# Shaping a nanobody against a Fusobacterium DUF4878 protein

The nanobody covers a surface of the Fusobacterium DUF4878 domain-containing protein where a helical stretch meets several strands. Aromatic and aliphatic side chains share this patch with charges of both signs. All structures and outcomes here are computed, with each effect judged from a predicted interface and nothing measured in a lab.

Target sequence: MKKIFILMILGIFLTSCSNIGKREEITLKEKESLIVLIEDIKNNLQKGETELLEKTLIPSIRNNFAKDEIQNINFSKVNIFNSKPKFLGERATNIVGFNVQSSTIYYEVEYQLKNEEWKIVKFKERRR

Starting nanobody: QVQLVESGGGSVQAGGSLRLSCAASGSVSSIYVVGWFRQAPGKEREGVAALKITKGKTYYADSVKGRFTVSLDNAKNTVYLQMNSLKPEDTALYYCAARRPSSRLNFSFFAFDYWGQGTQVTVSA

The predicted pose of the binder on its target:
Amino acid sequence: MKKIFILMILGIFLTSCSNIGKREEITLKEKESLIVLIEDIKNNLQKGETELLEKTLIPSIRNNFAKDEIQNINFSKVNIFNSKPKFLGERATNIVGFNVQSSTIYYEVEYQLKNEEWKIVKFKERRR
Amino acid sequence: QVQLVESGGGSVQAGGSLRLSCAASGSVSSIYVVGWFRQAPGKEREGVAALKITKGKTYYADSVKGRFTVSLDNAKNTVYLQMNSLKPEDTALYYCAARRPSSRLNFSFFAFDYWGQGTQVTVSA
């Protein structure tokens, strides 16, 4: 009985340890911090400042390519709009639209809360 | 306007090497980027490597950096993917893709205009 009980407790701890970095719920403050980050990125882009967006992108082939392309875009004439984020634990998604004149491109954006900071994991043009 | 044909796939043991080729024909002077992508069964297609034609800048997925090299032979309108130190997890259908100059608002890595049919790479343990 004691050995089985210890094994079950240890199994619970091992399962809990594997899930420590992935909370099923986050605080209201943490949710609000993503909303603030998104607004700060939009405001900086509209001032021609891309550094906050670039720092928010997690390194990857997709995001590294985007960083290089973003640096060549003048966002001051771009209307940027976004949907309210949907949260699933430490992850979130929204839609971000970029419009200039008659051209609009929409991106589905995925976010991850890492070390108390939100990062952009990836984004994908919505074509369907 | 642009056709892409991959070749060079096959079966190899772990630690081996393969060189994939992507032969381009048609309006090839309009191509800005050539990329290599792969898709394993049950997984999403992922970017492997890319080459910006004009300046020669290259991009690699972290999982292949240092093992794979993308290069261009302008005389043959062919882009190569040299794959060294192959691992079983490199097993996939490999596609090449070509991209015209993008609009200022389209900075997505996956926004490619032309796609090949793919070539299978199988790496056994």
């Amino acid at each position: 009985m004691k050995k089985i009980f210890i094994l079950m407790i240890l199994g619970i701890f091992l399962t809990s340890c594997s899930n420590i970095g992935k909370r099923e719920e986050i605080t209201l403050k943490e949710k609000e911090s993503l909303i603030v980050l998104i607004e700060d990125i939009k405001n900086n882009l509209q001032k021609g400042e891309t550094e906050l967006l670039e720092k928010t992108l997690i390194p990857s082939i997709r995001n590294n390519f985007a960083k290089d392309e973003i640096q060549n875009i003048n966002f001051s004439k771009v209307n940027i709009f976004n949907s309210k984020p949907k949260f699933l634990g430490e992850r979130a998604t929204n839609i971000v639209g970029f419009n200039v004149q008659s051209s609009t491109i929409y991106y589905e954006v995925e976010y991850q809360l890492k070390n108390e900071e939100w990062k952009i994991v990836k984004f994908k043009e919505r074509r369907r | 306007q642009v056709q892409l044909v991959e070749s060079g796939g096959g079966s190899v043991q772990a630690g081996g090497s393969l060189r994939l080729s992507c032969a381009a024909s048609g309006s090839v002077s309009s191509i800005y980027v050539v990329g290599w992508f792969r898709q394993a069964p049950g997984k999403e297609r992922e970017g492997v490597a890319a080459l910006k034609i004009t300046k020669g800048k290259t991009y690699y997925a972290d999982s292949v950096k240092g093992r794979f090299t993308v290069s261009l032979d302008n005389a043959k309108n062919t882009v190569y993917l040299q794959m060294n130190s192959l691992k079983p997890e490199d097993t996939a259908l490999y596609y090449c893709a070509a991209r015209r100059p993008s609009s200022r608002l389209n900075f997505s890595f996956f926004a490619f205009d032309y796609w090949g049919q793919g070539t299978q790479v199988t790496v056994s343990a």

Numbering runs sequentially along each chain, without an antibody scheme. At the start, the binder's CDR2 loop meets the helical stretch: Lys52 pairs with target Glu69, Lys57 pairs with target Asp68, and Tyr59 lies along the helix. From CDR3, Phe107 reaches both helix and strands, while Phe109 and Phe110 lie against target Arg62. Each trial is built on and compared with the reference, the best design so far.

## Trial 1

What happens when binder Phe107 changes to Leu and Ser108 to Asp?

Result: Predicted binding is greatly improved, and this design becomes the reference. Ser108 only grazed the target, whereas Asp108 forms a salt bridge with target Arg62 and a hydrogen bond to the backbone of Glu125. Leu107 gives up target Glu69 and Ile73 but keeps Ala66, Ile70, Phe98, Tyr107 and Phe123. The new polar links plausibly help, though the two changes cannot be separated.

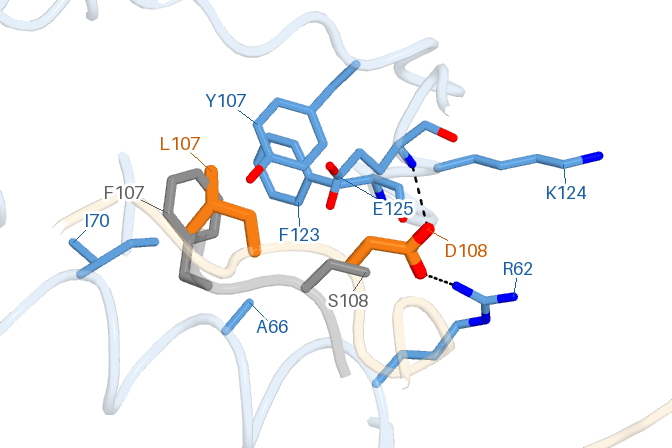
Phe107 to Leu and Ser108 to Asp near target Arg62, Tyr107 and Glu125, with old side chains gray, new ones orange and target residues blue. Here and below, any dashes link polar atoms that lie close in one sampled model; the description keeps to bonds found in a majority of the models.

## Trial 2

How does the binder fare with Lys52 to Ile and Asn106 to Arg?

Result: It ranks far lower than the reference. Ile52 still touches target Phe65 but has no charge to pair with Glu69. Arg106 only brushes that glutamate, which Asn106 rested against, and binder Tyr32 loses its hydrogen bond to it. Stripping this acid of its partners probably explains the drop.

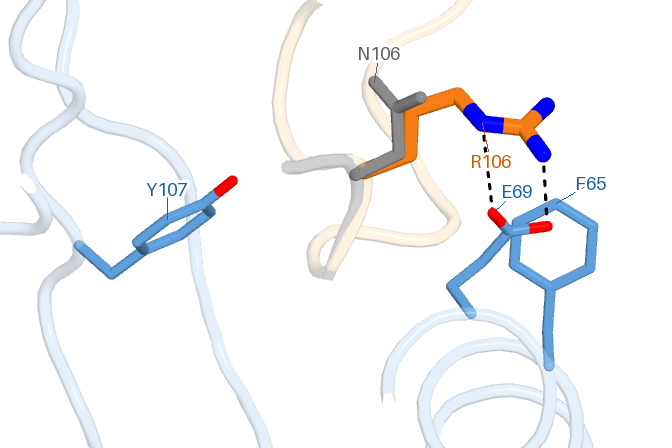
Asn106 to Arg beside target Phe65, Glu69 and Tyr107.

## Trial 3

What if Lys52 to Ile comes with Ala111 to Asp?

Result: Predicted binding is sharply reduced. The salt bridge to target Glu69 disappears again. Asp111 gains one with target Arg127 but sits near the negative Glu125, so repulsion may offset that gain. Binder Leu107 also loses target Ala66 and Ile70.

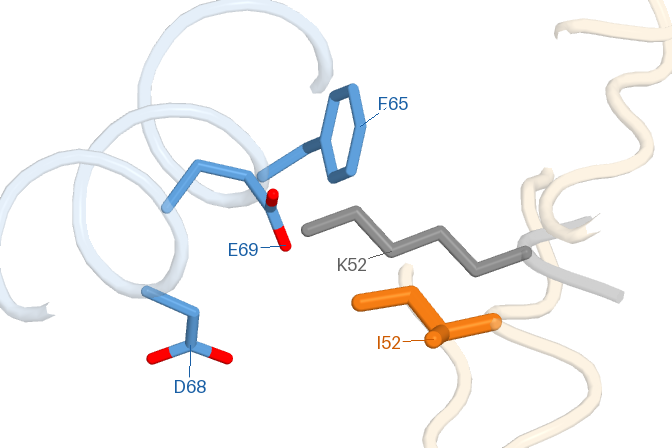
Lys52 to Ile beside target Phe65, Asp68 and Glu69.

## Trial 4

What is the effect of Tyr59 to Thr with Phe110 to Tyr?

Result: The predicted effect is strongly negative. Tyr59 covered target Ile61, Asn64, Phe65 and Asp68, hydrogen bonding to the last, while the short threonine reaches only Ile61. Tyr110 meets target Arg62 just as phenylalanine did, which makes position 59 the likelier cause.

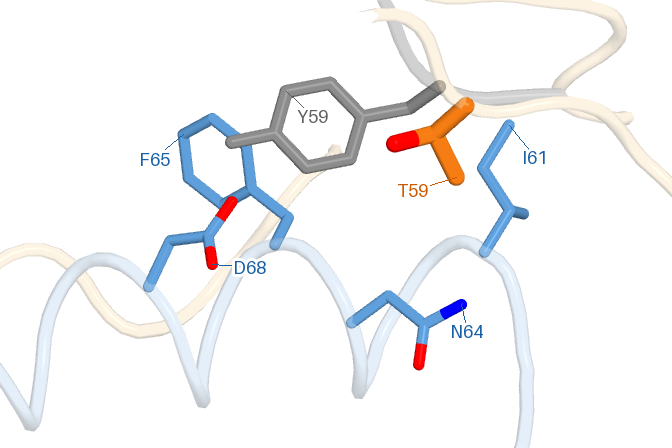
Tyr59 to Thr with target Ile61, Asn64, Phe65 and Asp68.

## Trial 5

Where do Lys52 to Leu and Asp108 to Gly leave the design?

Result: It ranks much lower. The nanobody cannot be placed reliably, so its new contacts are unknown. Neither replacement is charged, and losing the salt bridges to target Glu69 and Arg62 is a reasonable explanation.

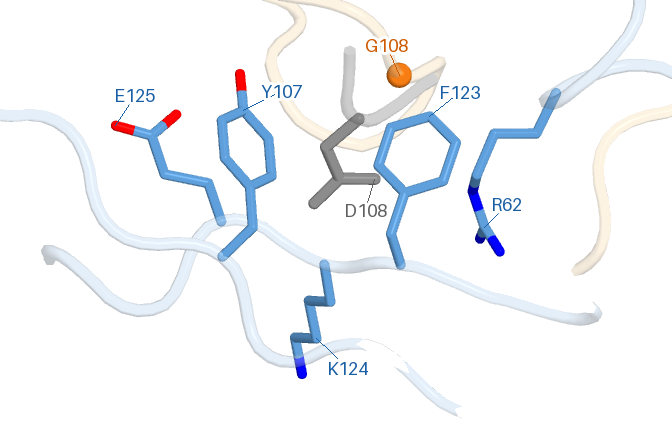
Asp108 to Gly with target Arg62, Phe123 and Glu125.

## Trial 6

What about Lys52 to Thr and Asp108 to Leu?

Result: This variant is predicted to bind far worse, again without a dependable position on the target. Leucine offers bulk that glycine lacked, but the same two charges are missing, suggesting that filling space is not enough.

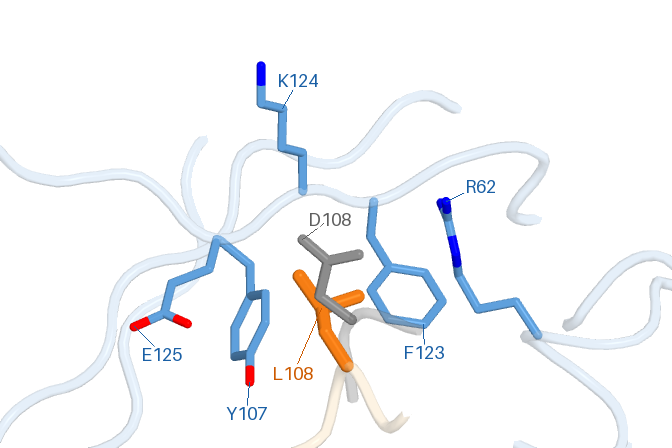
Asp108 to Leu with target Arg62, Lys124 and Glu125.

## Trial 7

How do Leu107 to Ser and Phe110 to Trp affect the binder?

Result: Predicted binding is greatly reduced. Ser107 keeps the backbone hydrogen bond to target Tyr107 but loses all of leucine's packing. Trp110 spreads from target Arg62 onto Ile61 and Phe65. That wider contact apparently cannot make up for a small polar residue facing a hydrophobic patch.

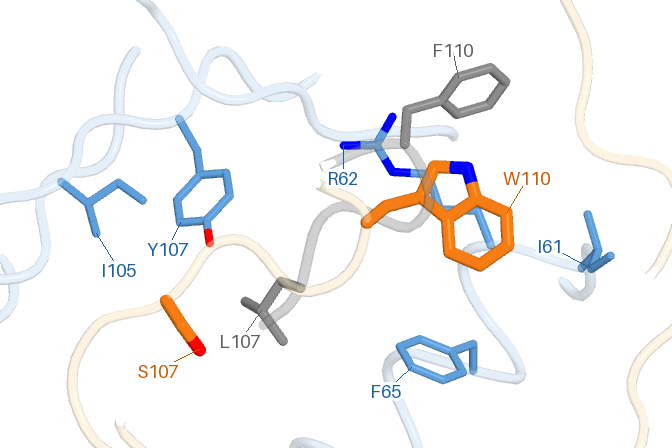
Leu107 to Ser and Phe110 to Trp near target Arg62, Phe65 and Tyr107, with the old binder laid onto the new pose.

## Trial 8

What follows from Ala50 to Tyr and Ala111 to Lys?

Result: The design ranks far lower. Tyr50 reaches target Ile61 and Phe65, where alanine made almost no contact. Lys111 loses alanine's contact with target Glu125 and finds no steady partner, despite their opposite charges. Binder Leu105 also loses its backbone hydrogen bond to target Tyr107, hinting that the added bulk unsettles CDR3.

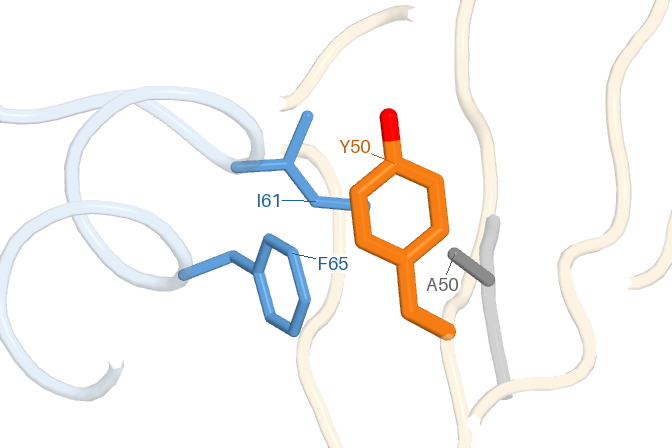
Ala50 to Tyr beside target Ile61 and Phe65.

## Trial 9

How does Ala50 to Met with Ala111 to Ser compare?

Result: Predicted binding is reduced. Met50 gains target Ile61 and Phe65, while Ser111 lets go of target Glu125. Binder Asp108 also stops resting on target Tyr107 and Phe123, so contact gained on the helix may come at the expense of the strands.

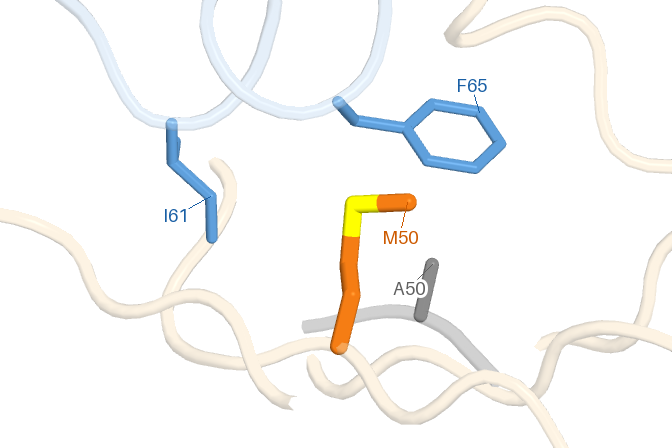
Ala50 to Met beside target Ile61 and Phe65.

## Trial 10

What do Ala50 to Ile and Arg104 to Lys do?

Result: Their predicted effect is negative. Ile50 also reaches target Ile61 and Phe65. Lys104 stays against target Ile105 but lacks arginine's salt bridge to Glu125, perhaps because its reach is shorter. Binder Leu107 loses target Ala66 and Ile70, which may add to the cost.

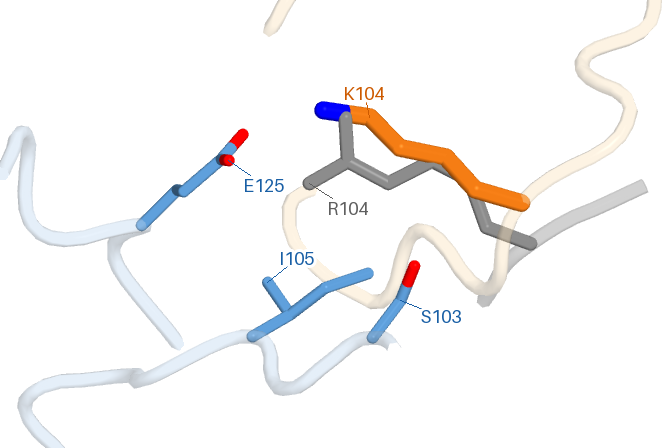
Arg104 to Lys with target Ser103, Ile105 and Glu125.

## Trial 11

What if Ala50 to Met is paired with Leu107 to Val?

Result: The nanobody is predicted to bind much worse. Met50 touches target Phe65, and the pose shifts. Val107 keeps target Phe98 but trades Ala66, Ile70 and Phe123 for Ile73, Val78, Val100 and Ile105, while binder Leu105 loses hydrophobic contacts. Shape seems to matter at binder position 107, as valine is shorter and branches closer to the backbone.

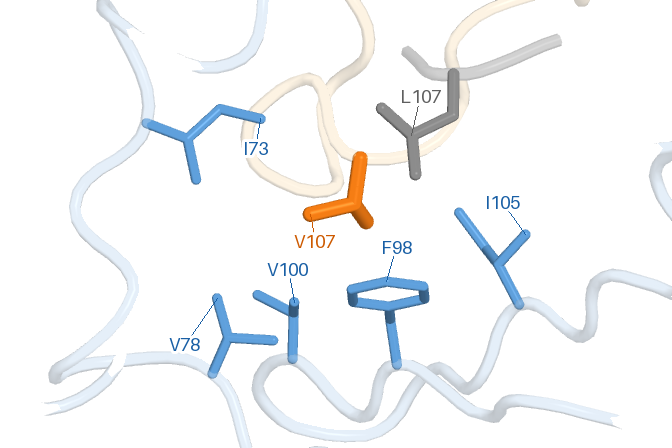
Leu107 to Val near target Ile73, Val78 and Phe98, with the old binder laid onto the new pose.

## Trial 12

How does the binder fare with Phe109 to Leu and Phe110 to Tyr?

Result: It ranks higher and becomes the reference, adding these changes to Leu107 and Asp108. Leu109 touches target Ile61, Arg62 and Phe65, and Tyr110 touches Arg62, exactly as their predecessors did. Elsewhere, binder Leu105 loses target Phe75 and binder Leu107 loses target Ala66. The contacts do not explain the gain.

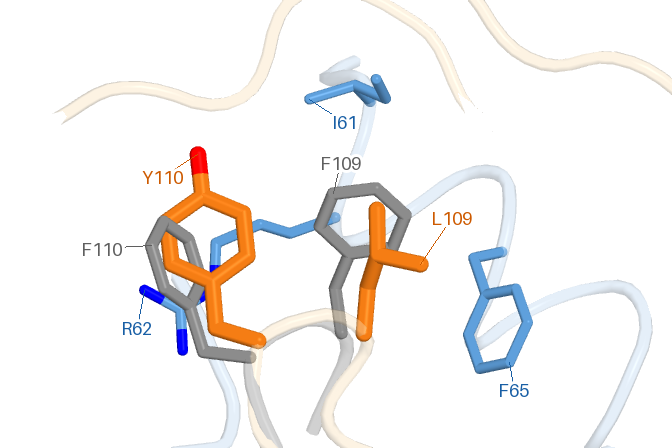
Phe109 to Leu and Phe110 to Tyr with target Ile61, Arg62 and Phe65.

## Trial 13

What happens with Leu107 to Phe and Leu109 to Phe, which restore two starting residues?

Result: Predicted binding is sharply reduced. Phe107 adds target Ala66, Glu69, Ile73 and Phe75, and Phe109 keeps leucine's partners. However, binder Asp108 loses target Tyr107 and Phe123, and binder Ala111 loses target Glu125. The larger rings may keep the loop from settling on the strands.

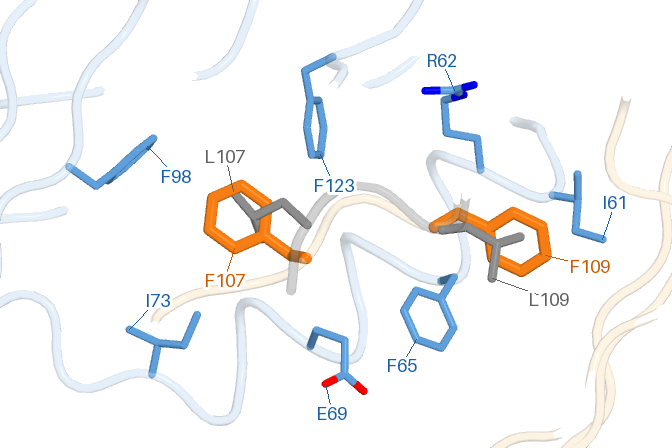
Leu107 to Phe and Leu109 to Phe with target Phe65, Ile73, Phe98 and Phe123.

## Trial 14

What comes of Lys52 to Asn and Leu109 to Tyr?

Result: The predicted effect is large and negative. Asn52 holds neither target Phe65 nor Glu69. Tyr109 has the same partners as leucine, but binder Asp108 and Ala111 again lose strand contacts. Both the missing charge and the larger ring could contribute.

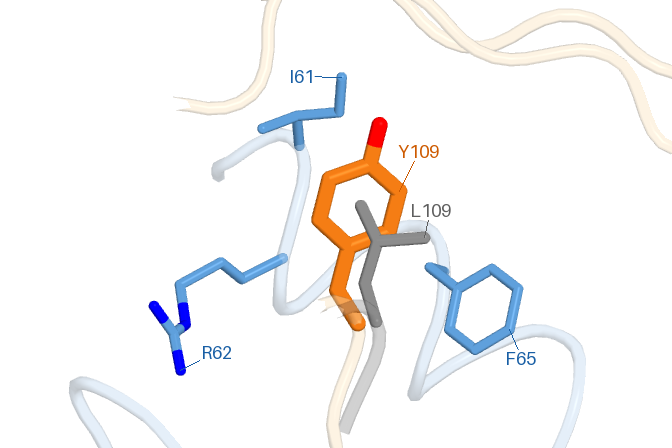
Leu109 to Tyr with target Ile61, Arg62 and Phe65.

## Trial 15

How does the design respond to Leu107 to Met and Phe112 to Trp?

Result: It ranks far lower, and its placement is too uncertain to read contacts from. In the reference, Leu107 sits among hydrophobic target residues and Phe112 only skims target Arg127. Methionine's flexibility or tryptophan's bulk might disturb the loop.

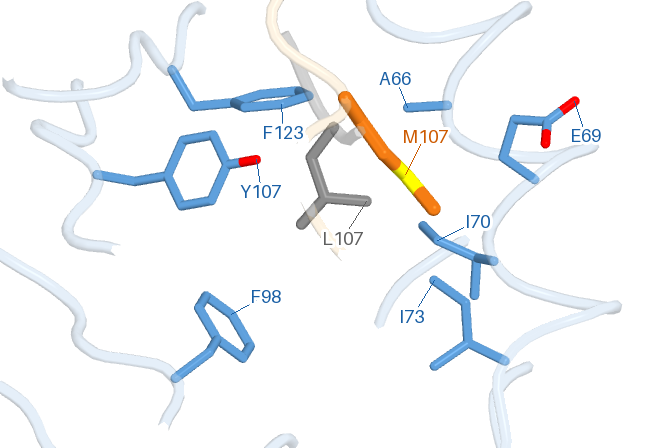
Leu107 to Met with target Ile70, Phe98, Tyr107 and Phe123.

## Trial 16

What is the outcome of Lys52 to Ile with Ala111 to Phe?

Result: This design is predicted to bind far worse. Ile52 retains target Phe65 without the Glu69 salt bridge, and Phe111 touches target Arg127 instead of Glu125. Binder Arg104 regains its salt bridge to target Glu125, apparently too little to compensate, while binder Asp108 loses target Tyr107 and Phe123.

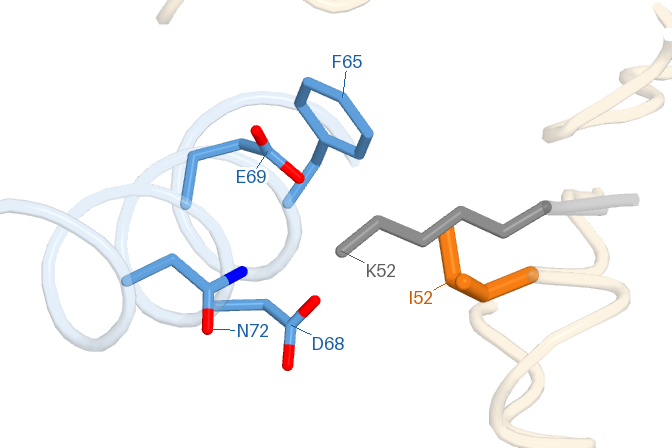
Lys52 to Ile with target Phe65, Asp68, Glu69 and Asn72.

## Which design ranks highest?

The design from trial 12 is best overall, carrying Phe107 to Leu, Ser108 to Asp, Phe109 to Leu and Phe110 to Tyr. It ranks far above the start, and its interface is predicted with confidence.

Final nanobody: QVQLVESGGGSVQAGGSLRLSCAASGSVSSIYVVGWFRQAPGKEREGVAALKITKGKTYYADSVKGRFTVSLDNAKNTVYLQMNSLKPEDTALYYCAARRPSSRLNLDLYAFDYWGQGTQVTVSA

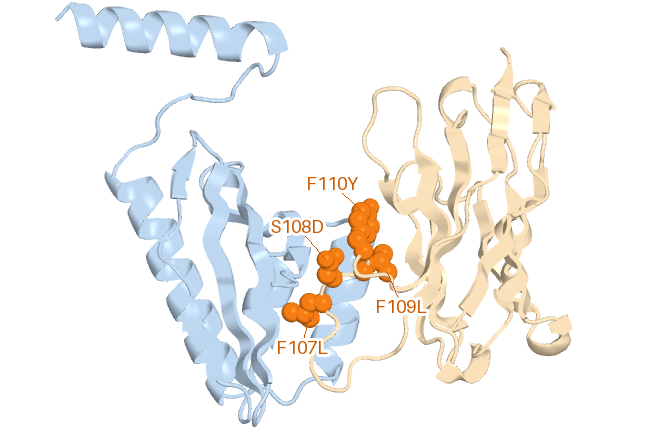
The whole final complex, with the target pale blue, the binder pale orange and side chains that differ from the start as orange spheres.

## What does this target want from a binder?

The predictions favor a CDR3 that joins helix to strands with moderately sized side chains. Binder Leu107 fits against target Ile70, Phe98, Tyr107 and Phe123, and binder Asp108 links target Arg62 to the backbone of Glu125. Beside them, the favored pair is leucine at 109 and tyrosine at 110, both against target Arg62.

Along the helix, the predictions favor keeping binder Lys52 as a positive partner for target Glu69, and binder Tyr59 for its broad ring and hydrogen bond to target Asp68. Every variant lacking Lys52 ranks far lower, although each carries a second change.

Designs rank lower when they enlarge binder Ala50 or Ala111, or replace Leu107 with serine, valine, methionine or phenylalanine. These changes also come in pairs, so their individual costs are inferred. The pattern suggests avoiding extra bulk that gains new contacts while loosening those CDR3 already makes.